Designing a minibinder against a Variovorax FHA domain-containing protein

The target was an FHA domain-containing protein from Variovorax.

Target sequence: MTELPTLLIEHPSGFTELHTLRAPTTRVGRARGNDVTLDDARVSREHAVITVDGAFVLIEDLGSRNGVFVNGRKVTIDALASGDVVTIGDSTLRFTSQHTDYSHIEAEPLSSVPGLRFLPDDTRDTEK

Starting binder sequence: SLEEEFLRLYENLRSRRFSEETFRAFLKIAAKLLLRLKDEGKREEFEYFLRAAEEILDEFSPYGPFSELIAEFRRAIAIIERRQ

The two are predicted to dock like this:
Amino acid sequence: MTELPTLLIEHPSGFTELHTLRAPTTRVGRARGNDVTLDDARVSREHAVITVDGAFVLIEDLGSRNGVFVNGRKVTIDALASGDVVTIGDSTLRFTSQHTDYSHIEAEPLSSVPGLRFLPDDTRDTEK
Amino acid sequence: SLEEEFLRLYENLRSRRFSEETFRAFLKIAAKLLLRLKDEGKREEFEYFLRAAEEILDEFSPYGPFSELIAEFRRAIAIIERRQ
Repeated sequence: MTELPTLLIEHPSGFTELHTLRAPTTRVGRARGNDVTLDDARVSREHAVITVDGAFVLIEDLGSRNGVFVNGRKVTIDALASGDVVTIGDSTLRFTSQHTDYSHIEAEPLSSVPGLRFLPDDTRDTEK
Repeated sequence: SLEEEFLRLYENLRSRRFSEETFRAFLKIAAKLLLRLKDEGKREEFEYFLRAAEEILDEFSPYGPFSELIAEFRRAIAIIERRQ
């Protein structure tokens, strides 16, 4: 409960840095006015923002030139789970949270569909 | 997948097996799934899973210990819905 989430930042130089998400809002970008500064020409001046509201941590792309990627997927906004890797330019930011989490959610996708069917109707038709 | 984990936790919560941990995990997965569906433009799927999440919220709203977590979730969803 008292443990704050963190970003383990690996810069293109290979330098690593630990940033603790103490504030509700953390701005990420190339400009020095950001809370996390990424010295990388592929990073927009104001690239992304991370918002912490209780149990929920969101990352949002602020209309960057090169995008924000979470676990290899380009996003405009995403919710971060412990173990998620954010890629911005040539930098990686590994998110860690001490809250109970679903980091194992990537174990194996089922091809889905039966769950969608029961959401619209809690009862199934009997088979004919 | 996020859909599979959502549905697993949904079923657990619907079957009266619940804990704060289960409810918290469900809401985190729901938020992540809804954000992904919105970002991918899958409006029908977004609405289906949002409705399922709201059903669970309604069931758990009488329990005082969950009220703050529900409020946090609704604020996250409001951000998602306003993005366009």

All structures were computed rather than measured, as was every judgment that a substitution strengthened, weakened or preserved binding.

The first mutant put leucine in place of the binder's Glu4 and tyrosine in place of its Ala76, and was predicted to reduce affinity. Glu4 had only grazed the target's Leu110, and Ala76 its Leu58. The mutant could not be placed reliably on the target. A tyrosine ring may have been too bulky here, but the two substitutions were not separated, and the starting sequence remained the working design.

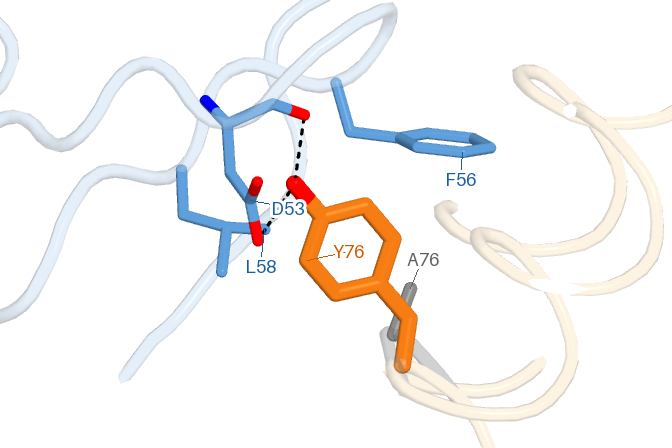
Tyrosine in place of Ala76 near the target's Asp53, Phe56 and Leu58, with the old side chain gray, the new one orange and target residues blue. Dashes in these pictures mark polar contacts in a single prediction; a bond that most other predictions lack is treated as absent in the text.

Swapping in tyrosine for Glu45, leucine for Tyr48 and methionine for Leu69 was expected to leave a weaker binder. Glu45 had brushed the target's Leu116, while Tyr48 had rested on its Leu119 and Leu69 on its Phe56. No dependable complex emerged, so disturbed hydrophobic packing was only a possible cause.

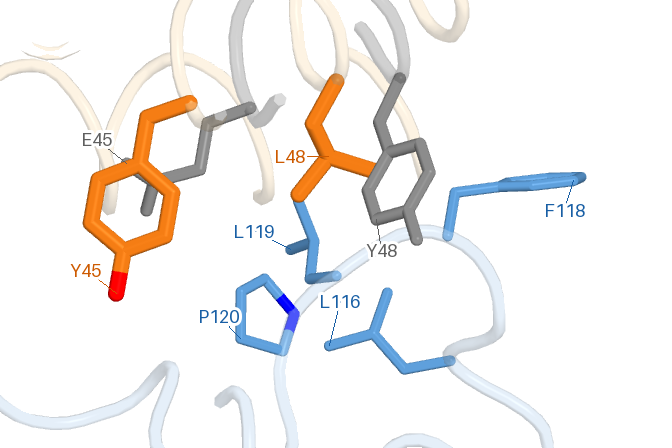
Leucine in place of Tyr48 and tyrosine in place of Glu45, with the target's Leu116, Phe118, Leu119 and Pro120.

Tyrosine in place of Glu20 seemed to hurt predicted binding. The glutamate, in helix 2, had made no lasting contact with the target, and the mutant's placement was uncertain. The contacts offered no explanation.

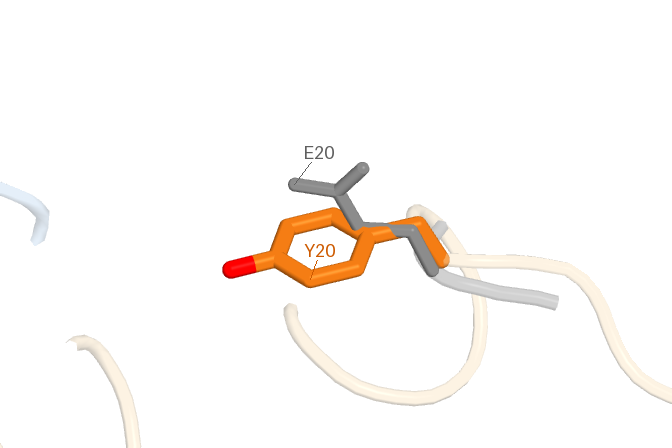
Tyrosine in place of Glu20, overlaid on the earlier pose, with no target residue near enough to draw.

Set against the working design, the mutant with serine in place of Arg75 was computed to bind less well. The arginine had lain against the target's Asp53 and formed a salt bridge with it. Serine is short and uncharged, so losing that pairing may explain why no reliable pose was found.

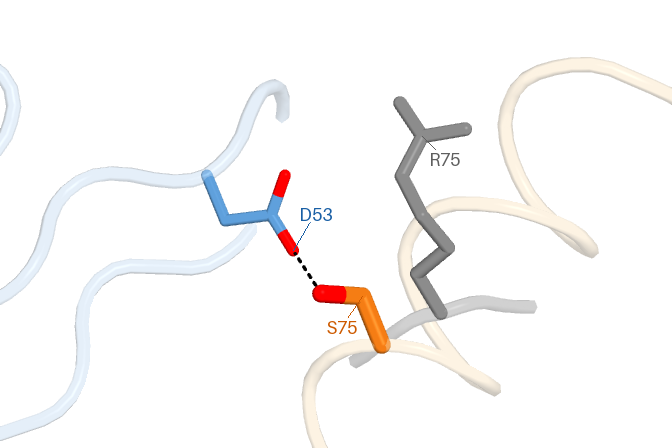
Serine in place of Arg75, with the target's Asp53.

With valine in place of Ala76, predicted binding strength was higher. The pose shifted, and where alanine had scarcely reached the target's Leu58, valine nestled against both Leu58 and Phe56. A compact, branched side chain probably filled space on this hydrophobic patch without the crowding that tyrosine may have caused. This mutant became the working design.

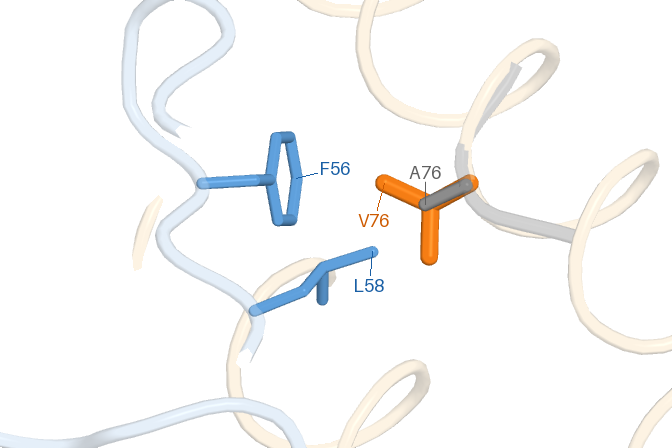
Valine in place of Ala76 beside the target's Phe56 and Leu58, with the old binder overlaid on the new pose.

Lysine in place of Arg14 and glutamine in place of Lys28 were together predicted to enhance affinity. Position 14 lost its salt bridge to the target's Asp121. Lys28 had simply leaned on the target's Ala55, whereas glutamine hydrogen-bonded to the backbone of Ala55 and His99, lay against Phe56, Thr100 and Tyr102, and bonded to Tyr102 through its own backbone.

In the shifted pose, the binder's Arg24 reached the target's Ala55, while its Asp39 lost a hydrogen bond to the backbone of the target's Thr76. An amide can both donate and accept hydrogen bonds, which made glutamine a plausible source of the gain, though it was not tested alone. Both substitutions were carried forward.

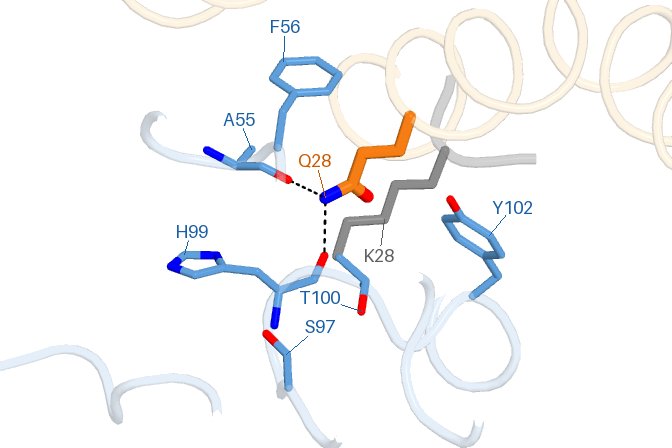
Glutamine in place of Lys28 among the target's Ala55, Phe56, Ser97, His99, Thr100 and Tyr102.

Introducing asparagine for Glu21 and aspartate for Leu35 was expected to leave a far weaker binder. Glu21 had hydrogen-bonded to the target's His104 and touched its Ile105, and Leu35 had covered its Asp78 and Ala79. The mutant gave no trustworthy complex. Replacing a hydrophobic side chain with a negative charge beside the target's Asp78 could have been costly, but Asn21 may also have contributed.

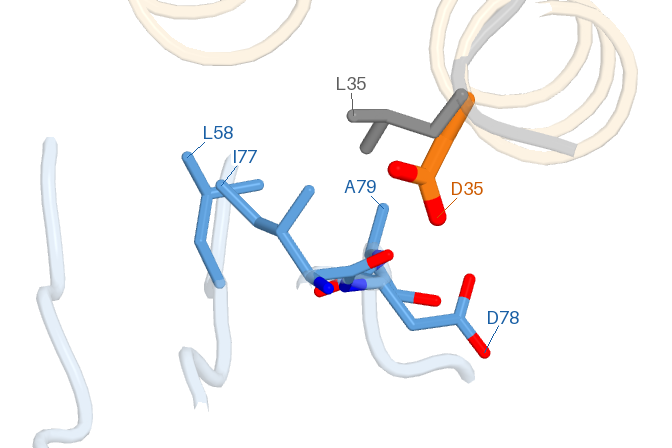
Aspartate in place of Leu35, overlaid on the earlier pose, with the target's Leu58, Ile77, Asp78 and Ala79.

Serine in place of Glu5, tyrosine in place of Arg17 and valine in place of Phe73 appeared to hurt modelled binding severely. Glu5 and Arg17 had been free of the target; Ser5 just grazed its Glu106, and Tyr17 stayed clear. Val73 still touched the target's Phe56, though with a smaller side chain than the ring it replaced.

The binder moved, bringing its Arg8 against the target's Glu108 and Leu110 and restoring Asp39's bond to the target's Thr76 backbone. However, the binder's Arg24, Leu27 and Ile29 lost hold of the target's Ala55, Phe56 and Tyr102, respectively. Those losses along helix 2 may have outweighed the gains.

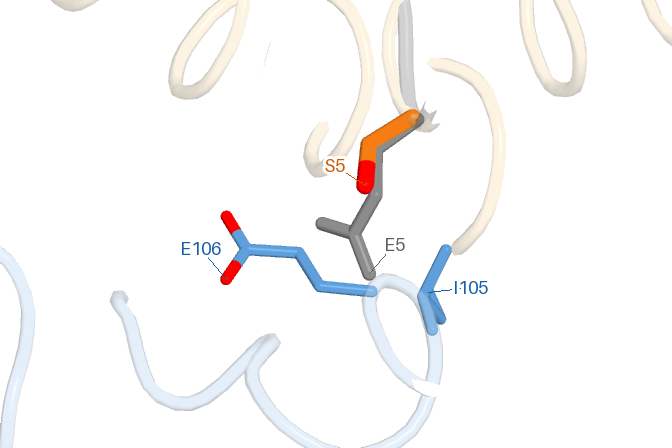
Serine in place of Glu5 near the target's Ile105 and Glu106, with the old binder overlaid on the new pose.

The mutant with glutamate in place of Arg24, isoleucine in place of Leu27 and phenylalanine in place of Leu69 was computed to be inferior to the working design. Arg24 had touched the target's Ala55 and hydrogen-bonded to its His99 backbone; glutamate engaged only His99, through its side chain. Ile27 kept the contact with the target's Phe56, and Phe69 settled on Ala55, where leucine had skimmed Ala55 and Phe56.

As the pose changed, the binder's Phe18 and Ser19 gained contacts, but its Glu40 lost a salt bridge to the target's Arg73, and its Glu72 moved away from the like-charged target Asp53. These mixed changes singled out no cause.

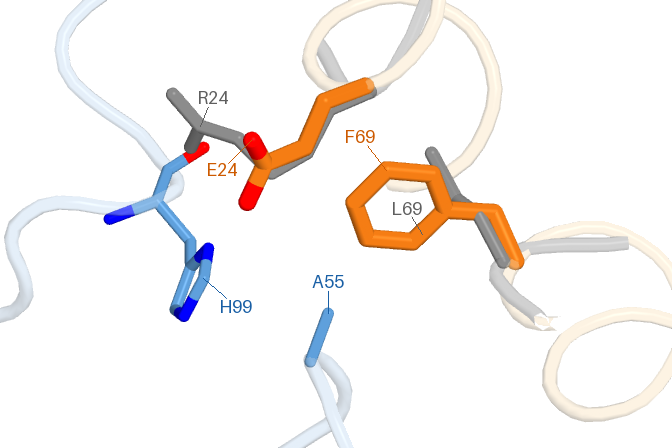
Glutamate in place of Arg24 and phenylalanine in place of Leu69, with the target's Ala55 and His99 and the old binder overlaid on the new pose.

Predicted binding strength rose with arginine in place of Phe18. The pose shifted, but neither side chain at this loop position held a persistent contact with the target, so the contacts did not account for the gain. Arg18 joined the working design.

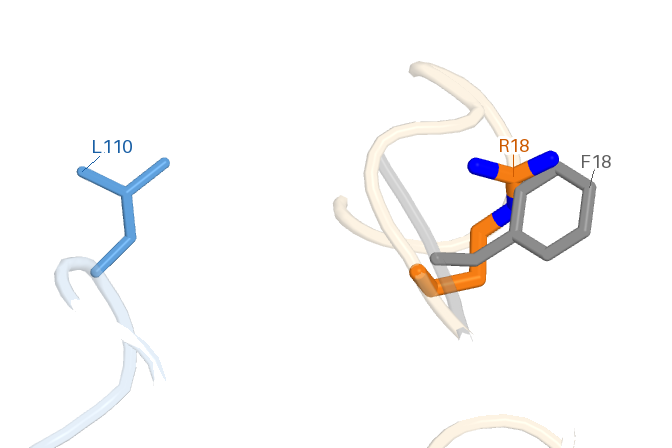
Arginine in place of Phe18, with the target's Leu110.

Tryptophan in place of Gln28 was predicted to reduce affinity greatly. The ring lay against the target's Phe56, Ala79, Ala81 and Tyr102, but glutamine's hydrogen bonds to the Ala55 and His99 backbone disappeared. The binder also shifted, pulling its Leu27 off the target's Phe56 and its Ile29 off Tyr102, and breaking the salt bridge between its Lys32 and the target's Asp84. The site evidently suited a slim hydrogen-bonding group better than a large ring.

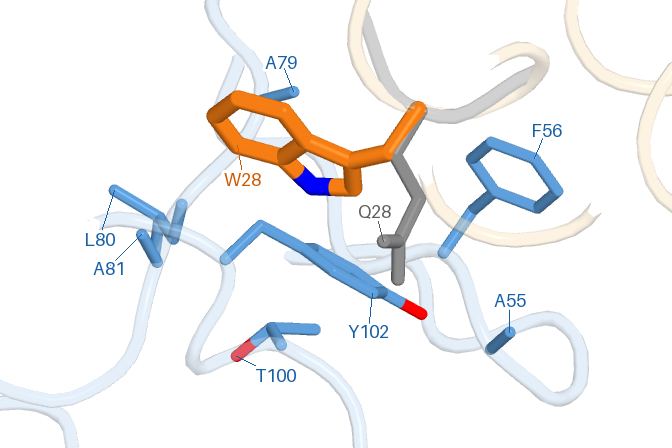
Tryptophan in place of Gln28 among the target's Ala55, Phe56, Ala79, Leu80, Ala81, Thr100 and Tyr102, with the old binder overlaid on the new pose.

Exchanging Arg36 for tyrosine was expected to leave about as good a binder. Arginine had pressed against the target's Arg73, placing two positive charges close together. Tyrosine kept the contact without the charge, in a shifted pose, but any relief of repulsion brought no evident benefit. Arg36 stayed.

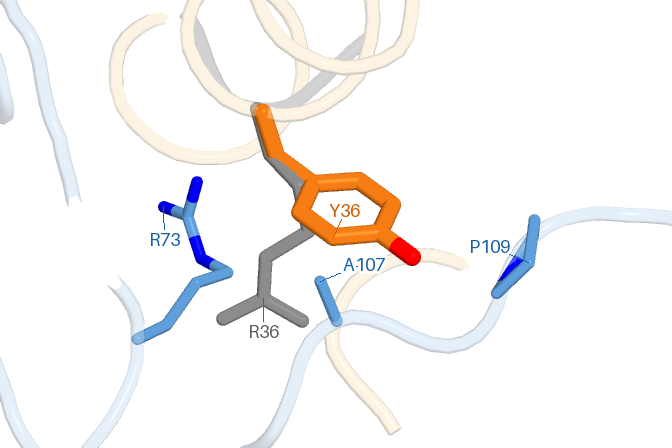
Tyrosine in place of Arg36 near the target's Arg73, Ala107 and Pro109, with the old binder overlaid on the new pose.

Serine in place of Asp39 and alanine in place of Arg83 seemed to matter little for predicted binding. Asp39 had hydrogen-bonded to the side chain and backbone of the target's Thr76, and serine lost touch with it. Arg83 had formed a salt bridge with the target's Glu60 and lain along its Thr76 and Ile77; alanine only brushed Ile77. The pose shifted, and the lost interactions appeared dispensable, perhaps because water competes well for exposed polar groups. Neither substitution was kept.

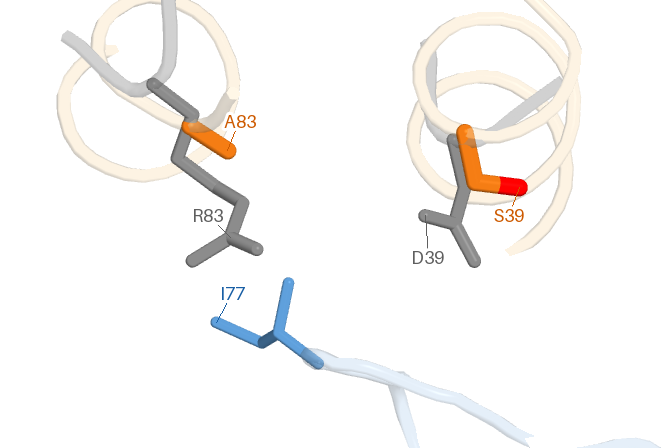
Serine in place of Asp39 and alanine in place of Arg83, with the target's Ile77 and the old binder overlaid on the new pose.

Compared with the working design, the mutant with aspartate in place of Glu5 was essentially indistinguishable in computed binding. Neither acid engaged the target consistently, so shortening the side chain presumably had little to disturb. Glu5 was retained.

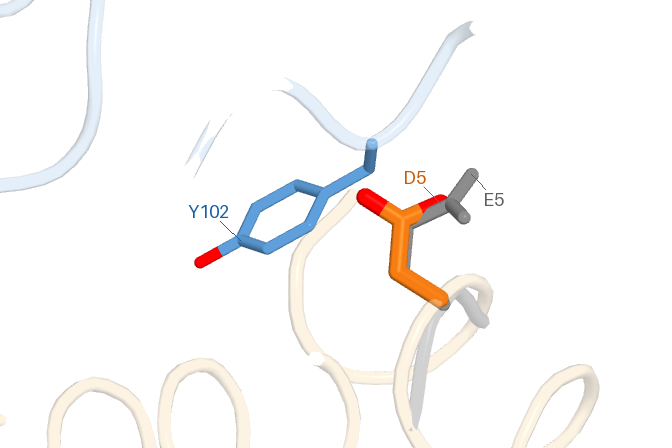
Aspartate in place of Glu5, with the target's Tyr102 and the old binder overlaid on the new pose.

With histidine in place of Arg83, predicted binding strength stayed about level. In a shifted pose, histidine kept the contacts with the target's Thr76 and Ile77 but not the salt bridge to its Glu60. As with alanine, that bridge seemed to contribute little. The working design was unchanged.

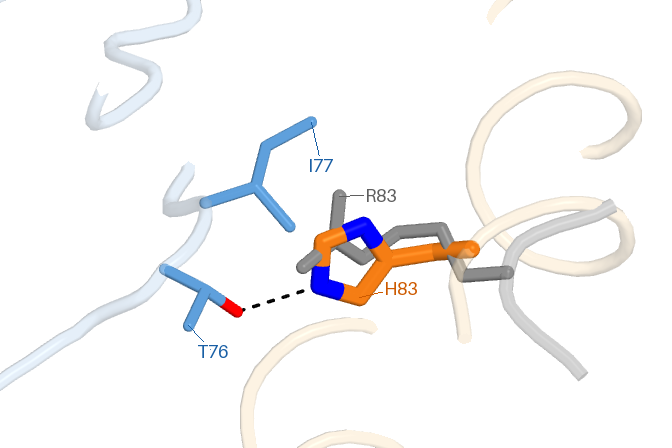
Histidine in place of Arg83 beside the target's Thr76 and Ile77, with the old binder overlaid on the new pose.

Aspartate in place of Ala25 and arginine in place of Gln28 were together predicted to lower affinity. The pose moved, though Asp25 touched the target's Tyr102 as alanine had. Arg28 kept the hydrogen bond to the target's Ala55 backbone and lay against Phe56 and His99, but lost the bond to His99 and the contacts with Thr100 and Tyr102. This agreed with a preference for glutamine, although the new charge at position 25 could have shared the blame.

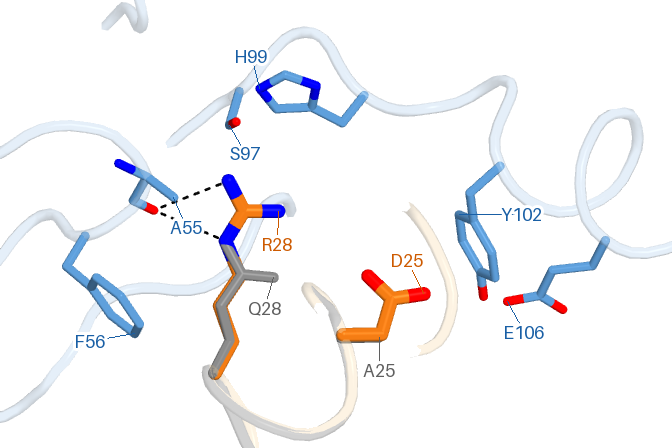
Arginine in place of Gln28 and aspartate in place of Ala25, with the target's Ala55, Phe56, Ser97, His99, Tyr102 and Glu106 and the old binder overlaid on the new pose.

Bringing in tyrosine for Glu20, isoleucine for Thr22 and glutamine for Pro65 was expected to give a stronger binder. Positions 20 and 65 had no stable target contact before or after. Thr22 had skimmed the target's Ile105, and isoleucine lightly touched Glu106 as well, while the binder's Glu72 stopped resting on the target's Asp53. These small changes did not explain the gain. Tyr20 alone had been unfavorable in the starting sequence, so its effect may have depended on context, or the other substitutions may have outweighed it. All three were carried forward.

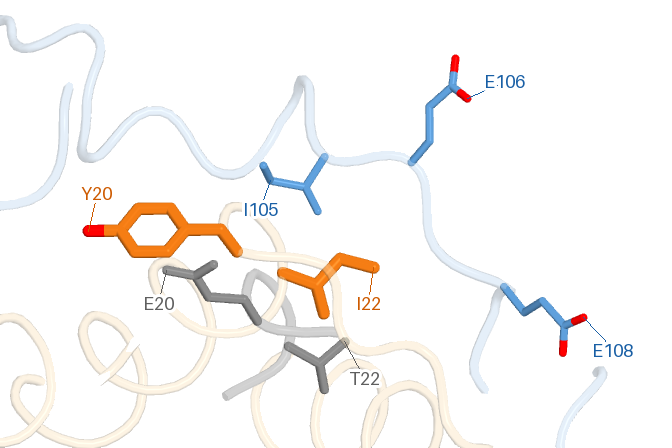
Isoleucine in place of Thr22 and tyrosine in place of Glu20, with the target's Ile105, Glu106 and Glu108.

Glycine in place of Ser15 and phenylalanine in place of Tyr63 appeared to make little difference to modelled binding. Neither position held on to the target before or after, which fitted the result, although the binder's Glu72 settled back against the target's Asp53. The substitutions were not adopted.

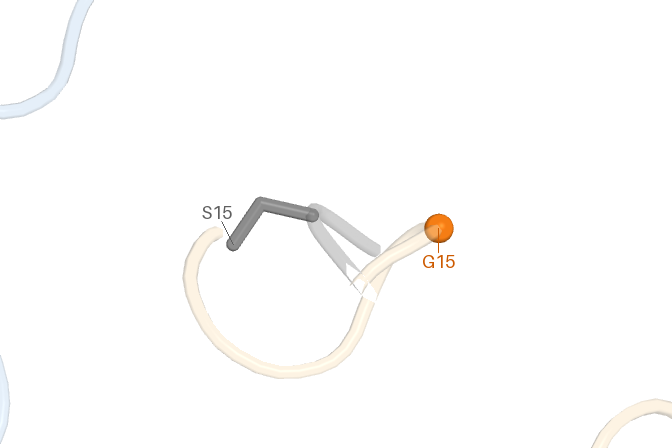
Glycine in place of Ser15, with the old binder overlaid on the new pose and no target residue near enough to draw.

The best design overall therefore carried Lys14, Arg18, Tyr20, Ile22, Gln28, Gln65 and Val76. It was predicted to bind far better than the starting design, and its interface was modelled with confidence.

Final binder sequence: SLEEEFLRLYENLKSRRRSYEIFRAFLQIAAKLLLRLKDEGKREEFEYFLRAAEEILDEFSPYGQFSELIAEFRRVIAIIERRQ

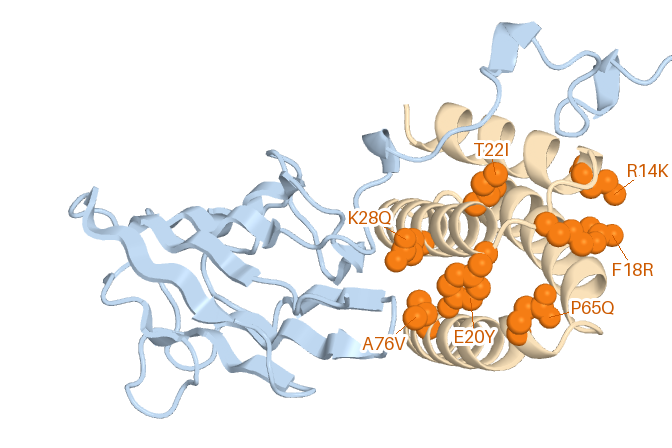
The whole final complex, with the target pale blue, the binder pale orange and the side chains that differ from the start as orange spheres.

The predictions favored an interface centered on the target's Phe56, surrounded by the binder's hydrophobic Leu27, Ala31, Leu69, Phe73 and Val76. Position 76 did best with a compact, branched side chain. Position 28 did best with glutamine, whose amide reached the backbone of the target's Ala55 and His99. Nearby, the binder's Ala25 and Ile29 met the target's Tyr102, and its Leu35 covered the target's Ile77 to Ala79. Farther out, the binder's Leu7 and Tyr48 lay against the target's Phe118.

The predictions also favored keeping the binder's positive charges at Arg75, facing the target's Asp53, and probably at Lys32, facing its Asp78 and Asp84, although Lys32 was never varied. Binder positions 36, 39 and 83 tolerated the replacements tried. The clearest things to avoid were a bulky ring at position 28 and a short, uncharged residue at 75. On the weaker evidence of combined substitutions, the predictions also argued against an acid at 35, tyrosine at 76, and changes that loosened helix 2 from the target's Phe56 and Tyr102.